Substitutions in a minibinder against a phage tail protein

Our target is a phage tail protein from Phascolarctobacterium, possibly a single domain of it.

Here is the target's sequence: MIKISAENIKNAQKMLEIAPKEVTNAALAAINRTADTVNAQASTSIRERYTVQAKAVKKNVKKYRAKKSNLTAKIIGTGDRLLITHFEVKRNKKGPVKVRVLKNGSLKSVPGMFFGTTKRGFTGALKRIGKTRYPLDVPHGPSIPSMFGNGDIMRKLTAVADETLNKRFEHEISYRFNKIWREE

And here is the 68-residue minibinder we start from: MSARRRRIFLFFTISYYNNDDGDGDDNDGFVIKIKAVIREVNDDDVDEVEEEEEKEVEEEAKEILKSR

The predicted pose of the binder on its target:
Amino acid sequence: MIKISAENIKNAQKMLEIAPKEVTNAALAAINRTADTVNAQASTSIRERYTVQAKAVKKNVKKYRAKKSNLTAKIIGTGDRLLITHFEVKRNKKGPVKVRVLKNGSLKSVPGMFFGTTKRGFTGALKRIGKTRYPLDVPHGPSIPSMFGNGDIMRKLTAVADETLNKRFEHEISYRFNKIWREE
Amino acid sequence: MSARRRRIFLFFTISYYNNDDGDGDDNDGFVIKIKAVIREVNDDDVDEVEEEEEKEVEEEAKEILKSR
């Protein structure tokens, strides 16, 4: 938990005493801008590390905006393991299907993997489990939450949130203070 | 000094919760929460309010991820 006190922001304490609704509006604007930045940085940070498609990140990471009635914004990441086709997959005319999950990794051959359609209508990457034609497996890579658990991504996102929130709140307070009380 | 001043405090909390104690388990997820707290308290009670918020964040995050 990172804590930011308004007493460290110029004019915020003054406005809190004489124009508390303006401070509430400033906090709301700062929180929601910070949430936008964190959500964008979440996608950027994960895709710098993994070959995952942007749409898979967007589907599994949700942003919830703050309101005047509830000054809380959230970034929530959930979801099961992703189909391997959400990562970089190379289909060759000859030779095995190759896969790259990590951006700094190499394409690796995956024996038994092929593209096809099952009788139930699934079309995508399939893999034979044994030496026989059946049974088939649907290969998967890591989930979005699992990818965020790797390295320092969550720590970086929290640091981005802290820096952005401080700057944005200070800006919102300053803007609103000057708009209401112009110096002469 | 025996007198205590009551003031309106504003502070922000930035917190995260990650239930990544297993690999590939169901209900894996994370929550990042950005919140403003505005309360009328005296100066001595601010730490208690902050501790209460920290507990609420952890409990809320567990509930969110448990329902997935």
């Amino acid at each position: 938990m990172i804590k930011i006190s308004a007493e460290n922001i110029k004019n915020a304490q003054k406005m809190l005493e004489i124009a508390p609704k303006e401070v509430t509006n400033a906090a709301l604007a700062a929180i929601n801008r910070t949430a936008d930045t964190v959500n964008a940085q979440a996608s950027t940070s994960i895709r710098e590390r993994y070959t995952v498609q942007a749409k898979a990140v967007k589907k599994n990471v949700k942003k919830y905006r703050a309101k005047k009635s509830n000054l809380t914004a959230k970034i929530i990441g959930t979801g099961d393991r992703l189909l391997i086709t959400h990562f970089e997959v190379k289909r060759n005319k000859k030779g095995p299907v190759k896969v790259r999950v990590l951006k700094n990794g190499s394409l690796k051959s995956v024996p038994g993997m092929f593209f096809g359609t099952t009788k139930r209508g699934f079309t995508g990457a399939l893999k034979r489990i044994g030496k026989t034609r059946y049974p088939l497996d649907v290969p998967h890579g890591p989930s979005i939450p699992s990818m965020f658990g790797n390295g320092d991504i969550m720590r970086k996102l929290t640091a981005v949130a802290d820096e952005t929130l401080n700057k944005r709140f200070e800006h919102e307070i300053s803007y609103r203070f000057n708009k209401i009380w112009r110096e002469e | 000094m025996s007198a205590r001043r009551r003031r309106i405090f504003l502070f922000f909390t930035i917190s995260y919760y990650n239930n990544d104690d297993g690999d590939g388990d169901d209900n894996d997820g994370f929550v990042i929460k950005i919140k403003a707290v505005i309360r009328e308290v005296n100066d001595d009670d601010v730490d208690e309010v902050e501790e209460e918020e920290e507990k609420e964040v952890e409990e809320e995050a567990k509930e969110i991820l448990k329902s997935r």

Every structure and every effect on binding we discuss is predicted by computation rather than measured.

We begin with F30H, which is predicted to destabilize the complex severely. Phe30, on the binder's second strand, lies among the target's Val61, Ile75, Ile76, Phe148 and Met154, and its backbone hydrogen bonds to that of target Gly77. With histidine there, the binder cannot be placed reliably. The likely reason is that a smaller, more polar ring suits these greasy neighbours poorly. The starting design remains the running best.

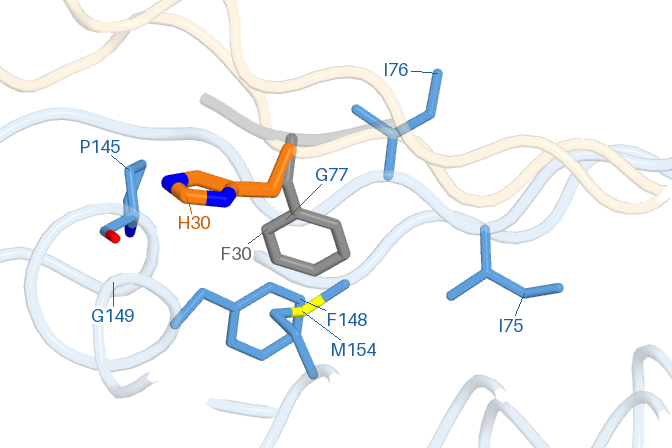
F30H, with the old side chain in gray, the new one in orange, and target residues including Ile75, Phe148 and Met154 in blue. Here and below, any dashes link polar atoms that lie close in one sampled model; the discussion ignores those that don't recur across predictions.

Next comes F12Y+I34T+L65Y, and predicted stability stays about the same. Phe12, on the binder's first strand, contacts the target's Ile4, Ala27, Ile31, Leu165 and Phe169. In the variant the binder shifts, and the tyrosine lies against target Ile2, Thr158, Ala161 and Asp162. On the second strand, threonine gives up Ile34's contacts with target Ile31, Thr34 and Ala35 but keeps the backbone bond to Ala73. Tyr65, in the binder's helix, finds no lasting partner. The interface seems able to rearrange, but we keep none of these substitutions.

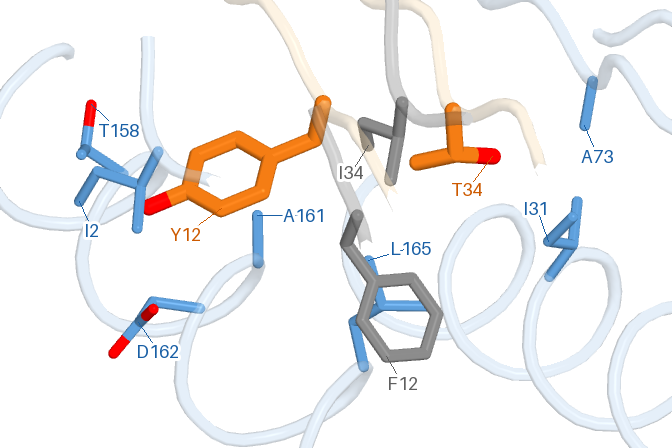
F12Y and I34T near target Ile2, Ile31, Ala73 and Ala161, with the old binder laid onto the new pose.

K35R+I38L+I64A also leaves the modelled complex about as stable as before. On the binder's second strand, arginine rests against target Thr72 just as lysine does, and residue 38 stays at the fringe. In the helix, trimming Ile64 to alanine loosens its contact with target Ile76, while the binder's Asn18 and Asp20 pick up target Pro145 and Ser146. These small changes may offset one another.

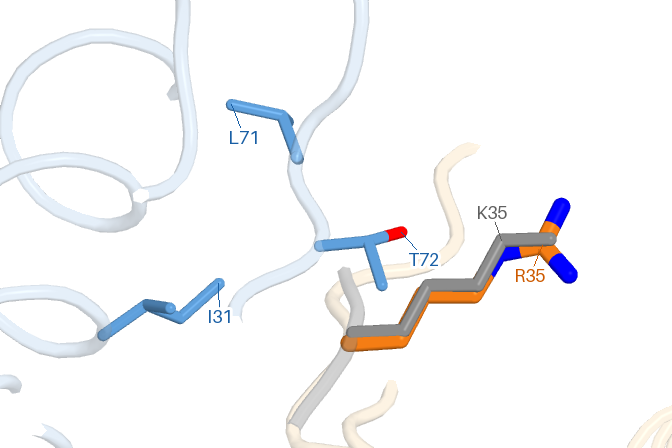
K35R beside target Ile31, Leu71 and Thr72.

With I8N+T13F+E60Y, the prediction is again essentially unchanged. Both first-strand positions keep their partners, binder residue 8 against target Leu16 and residue 13 against target Met1. The helix loses the salt bridge from Glu60 to target Lys74, which suggests that this charge pair is dispensable, at least in this combination.

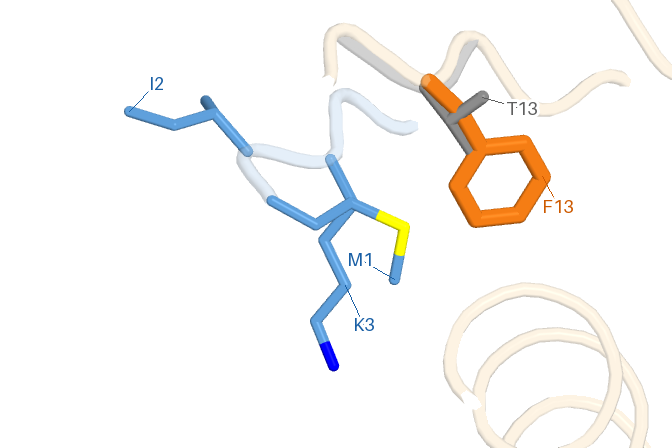
T13F alongside target Met1, Ile2 and Lys3.

Now take I14E+A36E+E54M, which is predicted to destabilize the complex greatly. In the running best, binder Ile14 lies against Ala161, Asp162 and Leu165 of a target helix, Ala36 against target Leu71, and Glu54 against target Met1. The variant has no trustworthy bound arrangement. Putting negative charges into two largely nonpolar sites, one beside an aspartate, is a plausible cause, though we cannot separate the three substitutions.

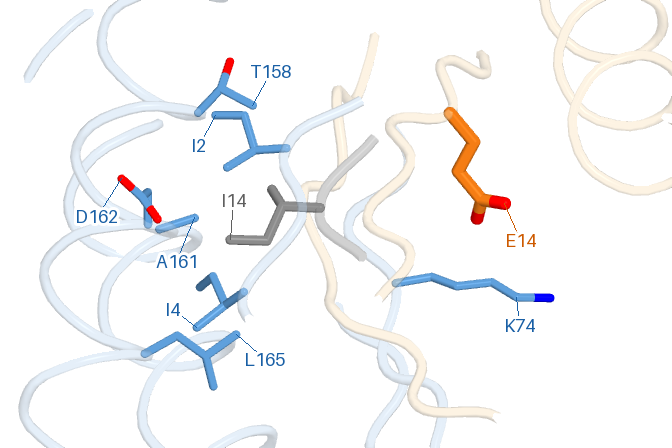
I14E near target Ala161, Asp162 and Leu165, with the variant laid onto the earlier design's pose.

The single substitution K33I is predicted to stabilize the complex. Lys33, on the binder's second strand, leans on target Thr72, whereas isoleucine only grazes Thr72, Ala73 and Lys74, so the local contacts do not explain the gain. Elsewhere, binder Ile38 meets target Thr24 and binder Glu54 forms a salt bridge with target Lys3. Beta-branched side chains favor strands, so isoleucine may steady the segment that pairs with the target's backbone. We carry K33I forward in the new running best.

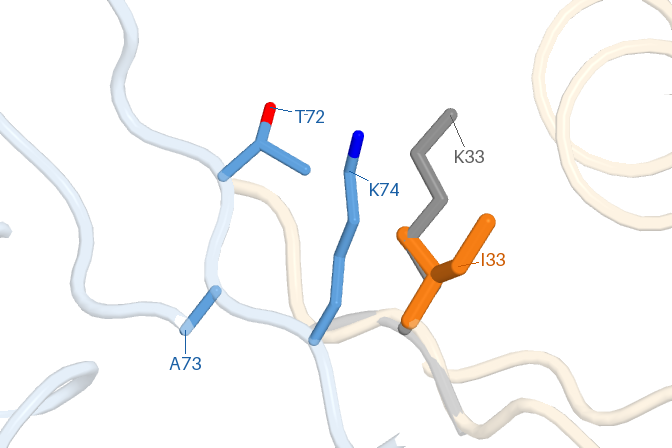
K33I across from target Thr72, Ala73 and Lys74.

On that background, A36S is predicted to destabilize the complex. Serine keeps alanine's contact and backbone bond with target Leu71. The losses appear on the binder's other strand, where Leu10 and Phe12 give up backbone bonds to target Ala6 and Ile4. The contacts do not show how the two are linked, but a hydroxyl may be unwelcome beside the nonpolar leucine. We keep Ala36.

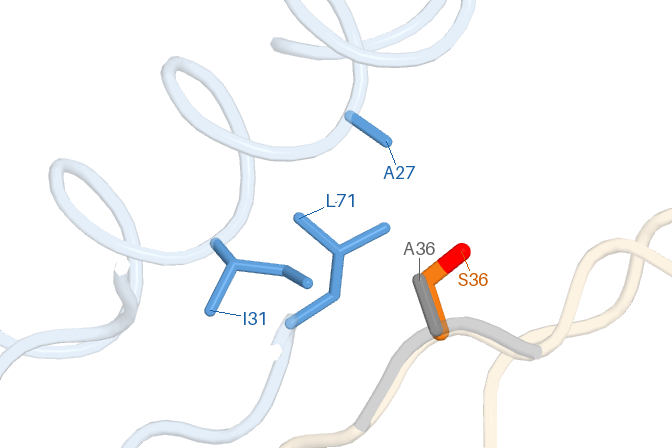
A36S with target Ala27, Ile31 and Leu71.

For S15V+Y16P+E51K, the computation predicts a stabilized complex. On the binder's first strand, valine lets go of Ser15's partner, target Met1, and proline takes over Tyr16's contact with target Met154. Helix position 51 has no steady partner either way. The first strand also resettles: binder Arg6, Ile8 and Phe12 gain target Leu16, Phe169 and Thr158, respectively. The backbone bonds to target Ala6 and Ile4 disappear here too, so losing them need not be harmful. Better nonpolar packing may explain the gain, but no single substitution can take the credit. All three join K33I in the running best.

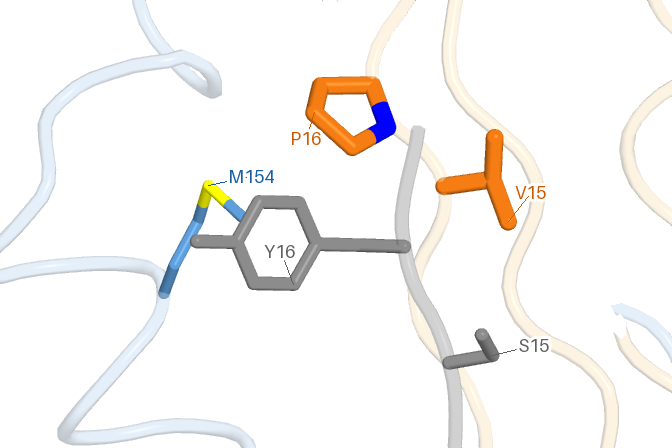
Y16P and S15V with target Met154, the old binder laid onto the new pose.

F11E+D28Y+I34E brings a large predicted destabilization. Binder Phe11, on the first strand, and Asp28, in a loop, only skim the target, but Ile34 is tucked against the target's Ile31, Thr34, Ala35 and Leu165. No dependable placement emerges for the variant. A buried charge at binder position 34 is the natural suspect, although it is not tested alone.

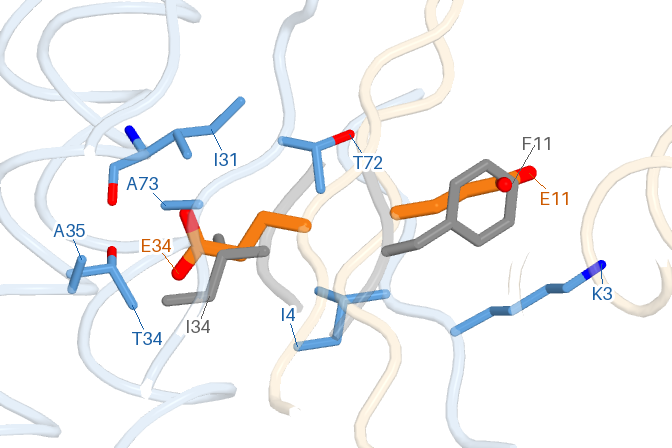
I34E and F11E with target residues including Ile4, Ile31, Thr34 and Ala35.

R68N makes no appreciable difference to predicted stability. The binder's terminal arginine rests on target Thr78, and the shorter asparagine merely brushes Thr78 and Ile76. That contact apparently contributes little, and the running best stands.

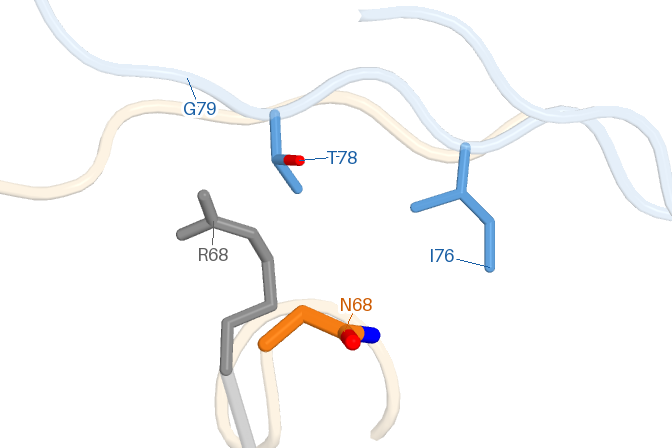
R68N near target Ile76, Thr78 and Gly79.

I32V is likewise neutral in the prediction. On the binder's second strand, Ile32 touches target Ile75 and Phe148. Valine, one carbon smaller, no longer reaches Phe148 but keeps both the contact and the backbone bond with Ile75. Remaining nonpolar and beta-branched seems to be enough, though with no gain we keep isoleucine.

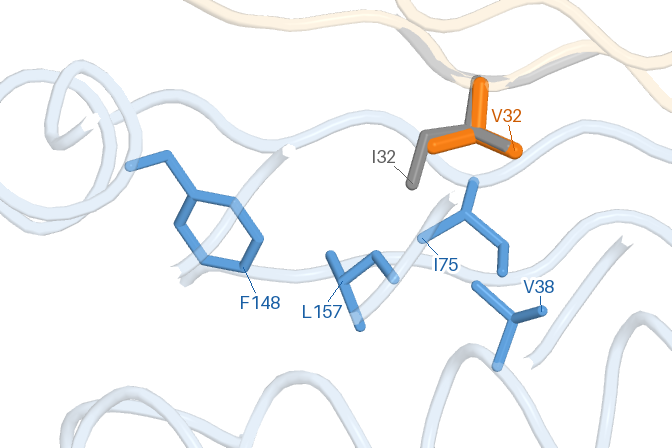
I32V among target Val38, Ile75, Phe148 and Leu157.

When we make L10F+F12L+I34A, computed stability holds level. Alanine at binder position 34 retains only the backbone bond to target Ala73, and Leu12 keeps most of phenylalanine's partners but loses target Val38. Meanwhile the larger Phe10 adds target Ala27 and Ile31 to leucine's contacts with Ile4, Leu165 and Phe169. Extra bulk on one strand may make up for bulk lost on the other.

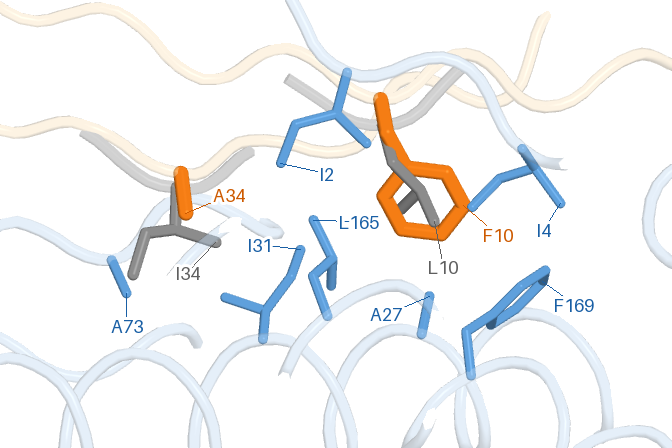
L10F and I34A with target residues including Ala27, Ile31, Leu165 and Phe169.

What about I34F? It is predicted neither to stabilize nor to destabilize the complex. The ring keeps isoleucine's contacts with target Ile31, Thr34 and Ala35, and trades Leu165 for Val38 and Ala161. This site appears to accommodate a larger nonpolar group without rewarding it, so Ile34 stays.

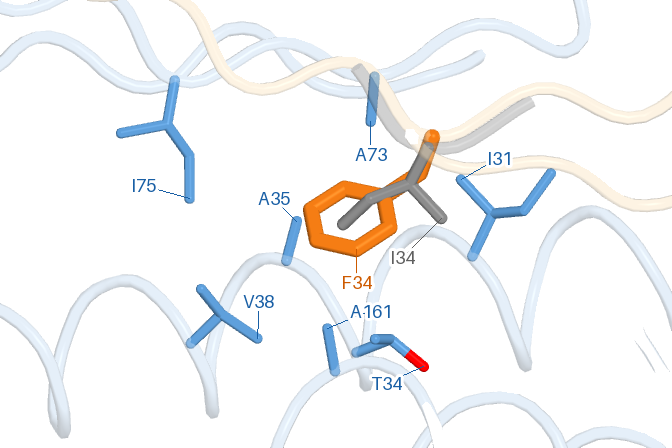
I34F amid target Ile31, Thr34, Ala35, Val38 and Ala161.

The variant N27Y+I32V+E50R comes out about even with the running best in predicted stability. In the binder's loop, tyrosine reaches target Pro145 and Gly149, where asparagine only grazes Asp80. Binder Val32 sits against target Val38 and Ile75. In the helix, arginine forfeits Glu50's salt bridge to target Lys3, as we would expect from a charge reversal. The gain and the loss may cancel, or both may be minor.

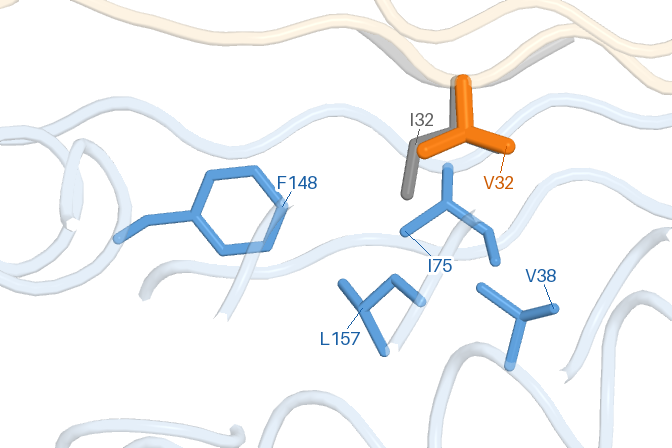
The I32V substitution of this variant, with target Val38, Ile75, Phe148 and Leu157.

R6E+I32V+E54V is predicted to destabilize the complex. Binder residue 6, on the first strand, exchanges its contact with target Leu16 for a backbone hydrogen bond to Gln13. Helix residue 54 moves from target Met1 to Ile2 and Ile4, and binder residues 14 and 32 both lose target Phe148. Since I32V alone is neutral, suspicion falls on the other two substitutions or on the combination. We set this variant aside.

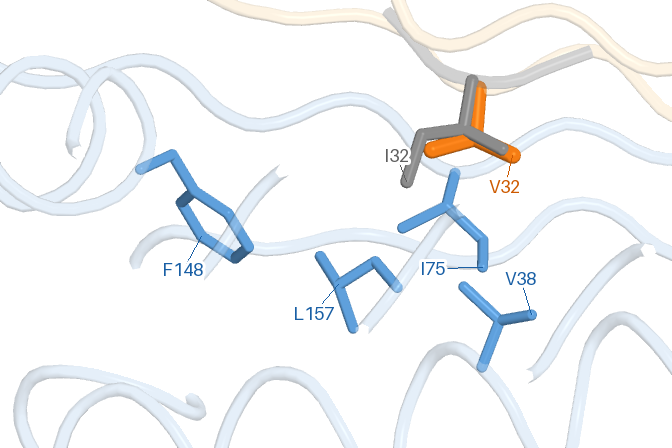
I32V in this combination, drawn with target Val38, Ile75, Phe148 and Leu157.

R6H+R7V+D26S leaves predicted stability where it was. Histidine has only a glancing contact with target Leu16, on which binder Arg6 rests. Binder position 7 stays marginal, and loop position 26 loses a faint contact with target Asp80. Removing that pairing of like charges brings no evident benefit, probably because the two hardly meet.

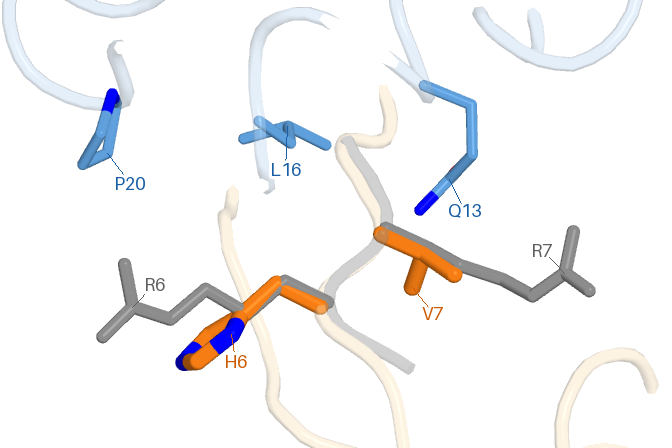
R6H and R7V beside target Gln13, Leu16 and Pro20.

R6N on its own has no clear effect on the modelled stability. Asparagine lies against target Leu16 as arginine does, so this binder position seems to need neither a long side chain nor a positive charge. The running best is unchanged.

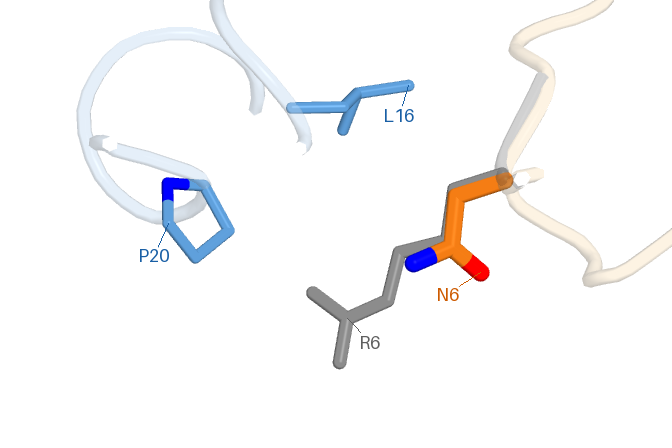
R6N next to target Leu16 and Pro20.

Our best design overall therefore carries S15V+Y16P+K33I+E51K, and its complex is predicted to be far more stable than the one we started with.

Here is its sequence: MSARRRRIFLFFTIVPYNNDDGDGDDNDGFVIIIKAVIREVNDDDVDEVEKEEEKEVEEEAKEILKSR

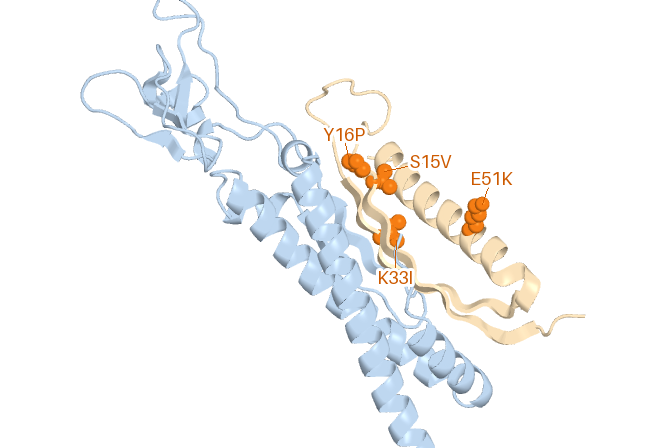
The whole final complex, with the target in pale blue, the binder in pale orange, and the side chains that differ from the start as orange spheres.

So what does this target want? The predictions favor two binder strands that present a nonpolar face. On the second strand, Phe30, Ile32, Ile34 and Ala36 pair their backbones with the target's Gly77, Ile75, Ala73 and Leu71. On the first, Ile8, Leu10, Phe12, Ile14 and Pro16 cover a greasy surface that includes the target's Leu16, Phe169, Leu165, Ala161, Phe148 and Met154.

Within the binder, the predictions prefer phenylalanine to histidine at 30, isoleucine to lysine at 33, and alanine to serine at 36, and they favor Val15, Pro16 and Lys51 as a set. Position 32 accepts isoleucine or valine. Position 34 accepts uncharged side chains of varied size, although the small ones appear only alongside other substitutions, and the peripheral positions 6 and 68 can do without arginine. What the predictions argue against is added polarity at 30 and 36 and, on the less direct evidence of combined substitutions, negative charge at 14, 34 or 36, where the binder meets the target's nonpolar surface.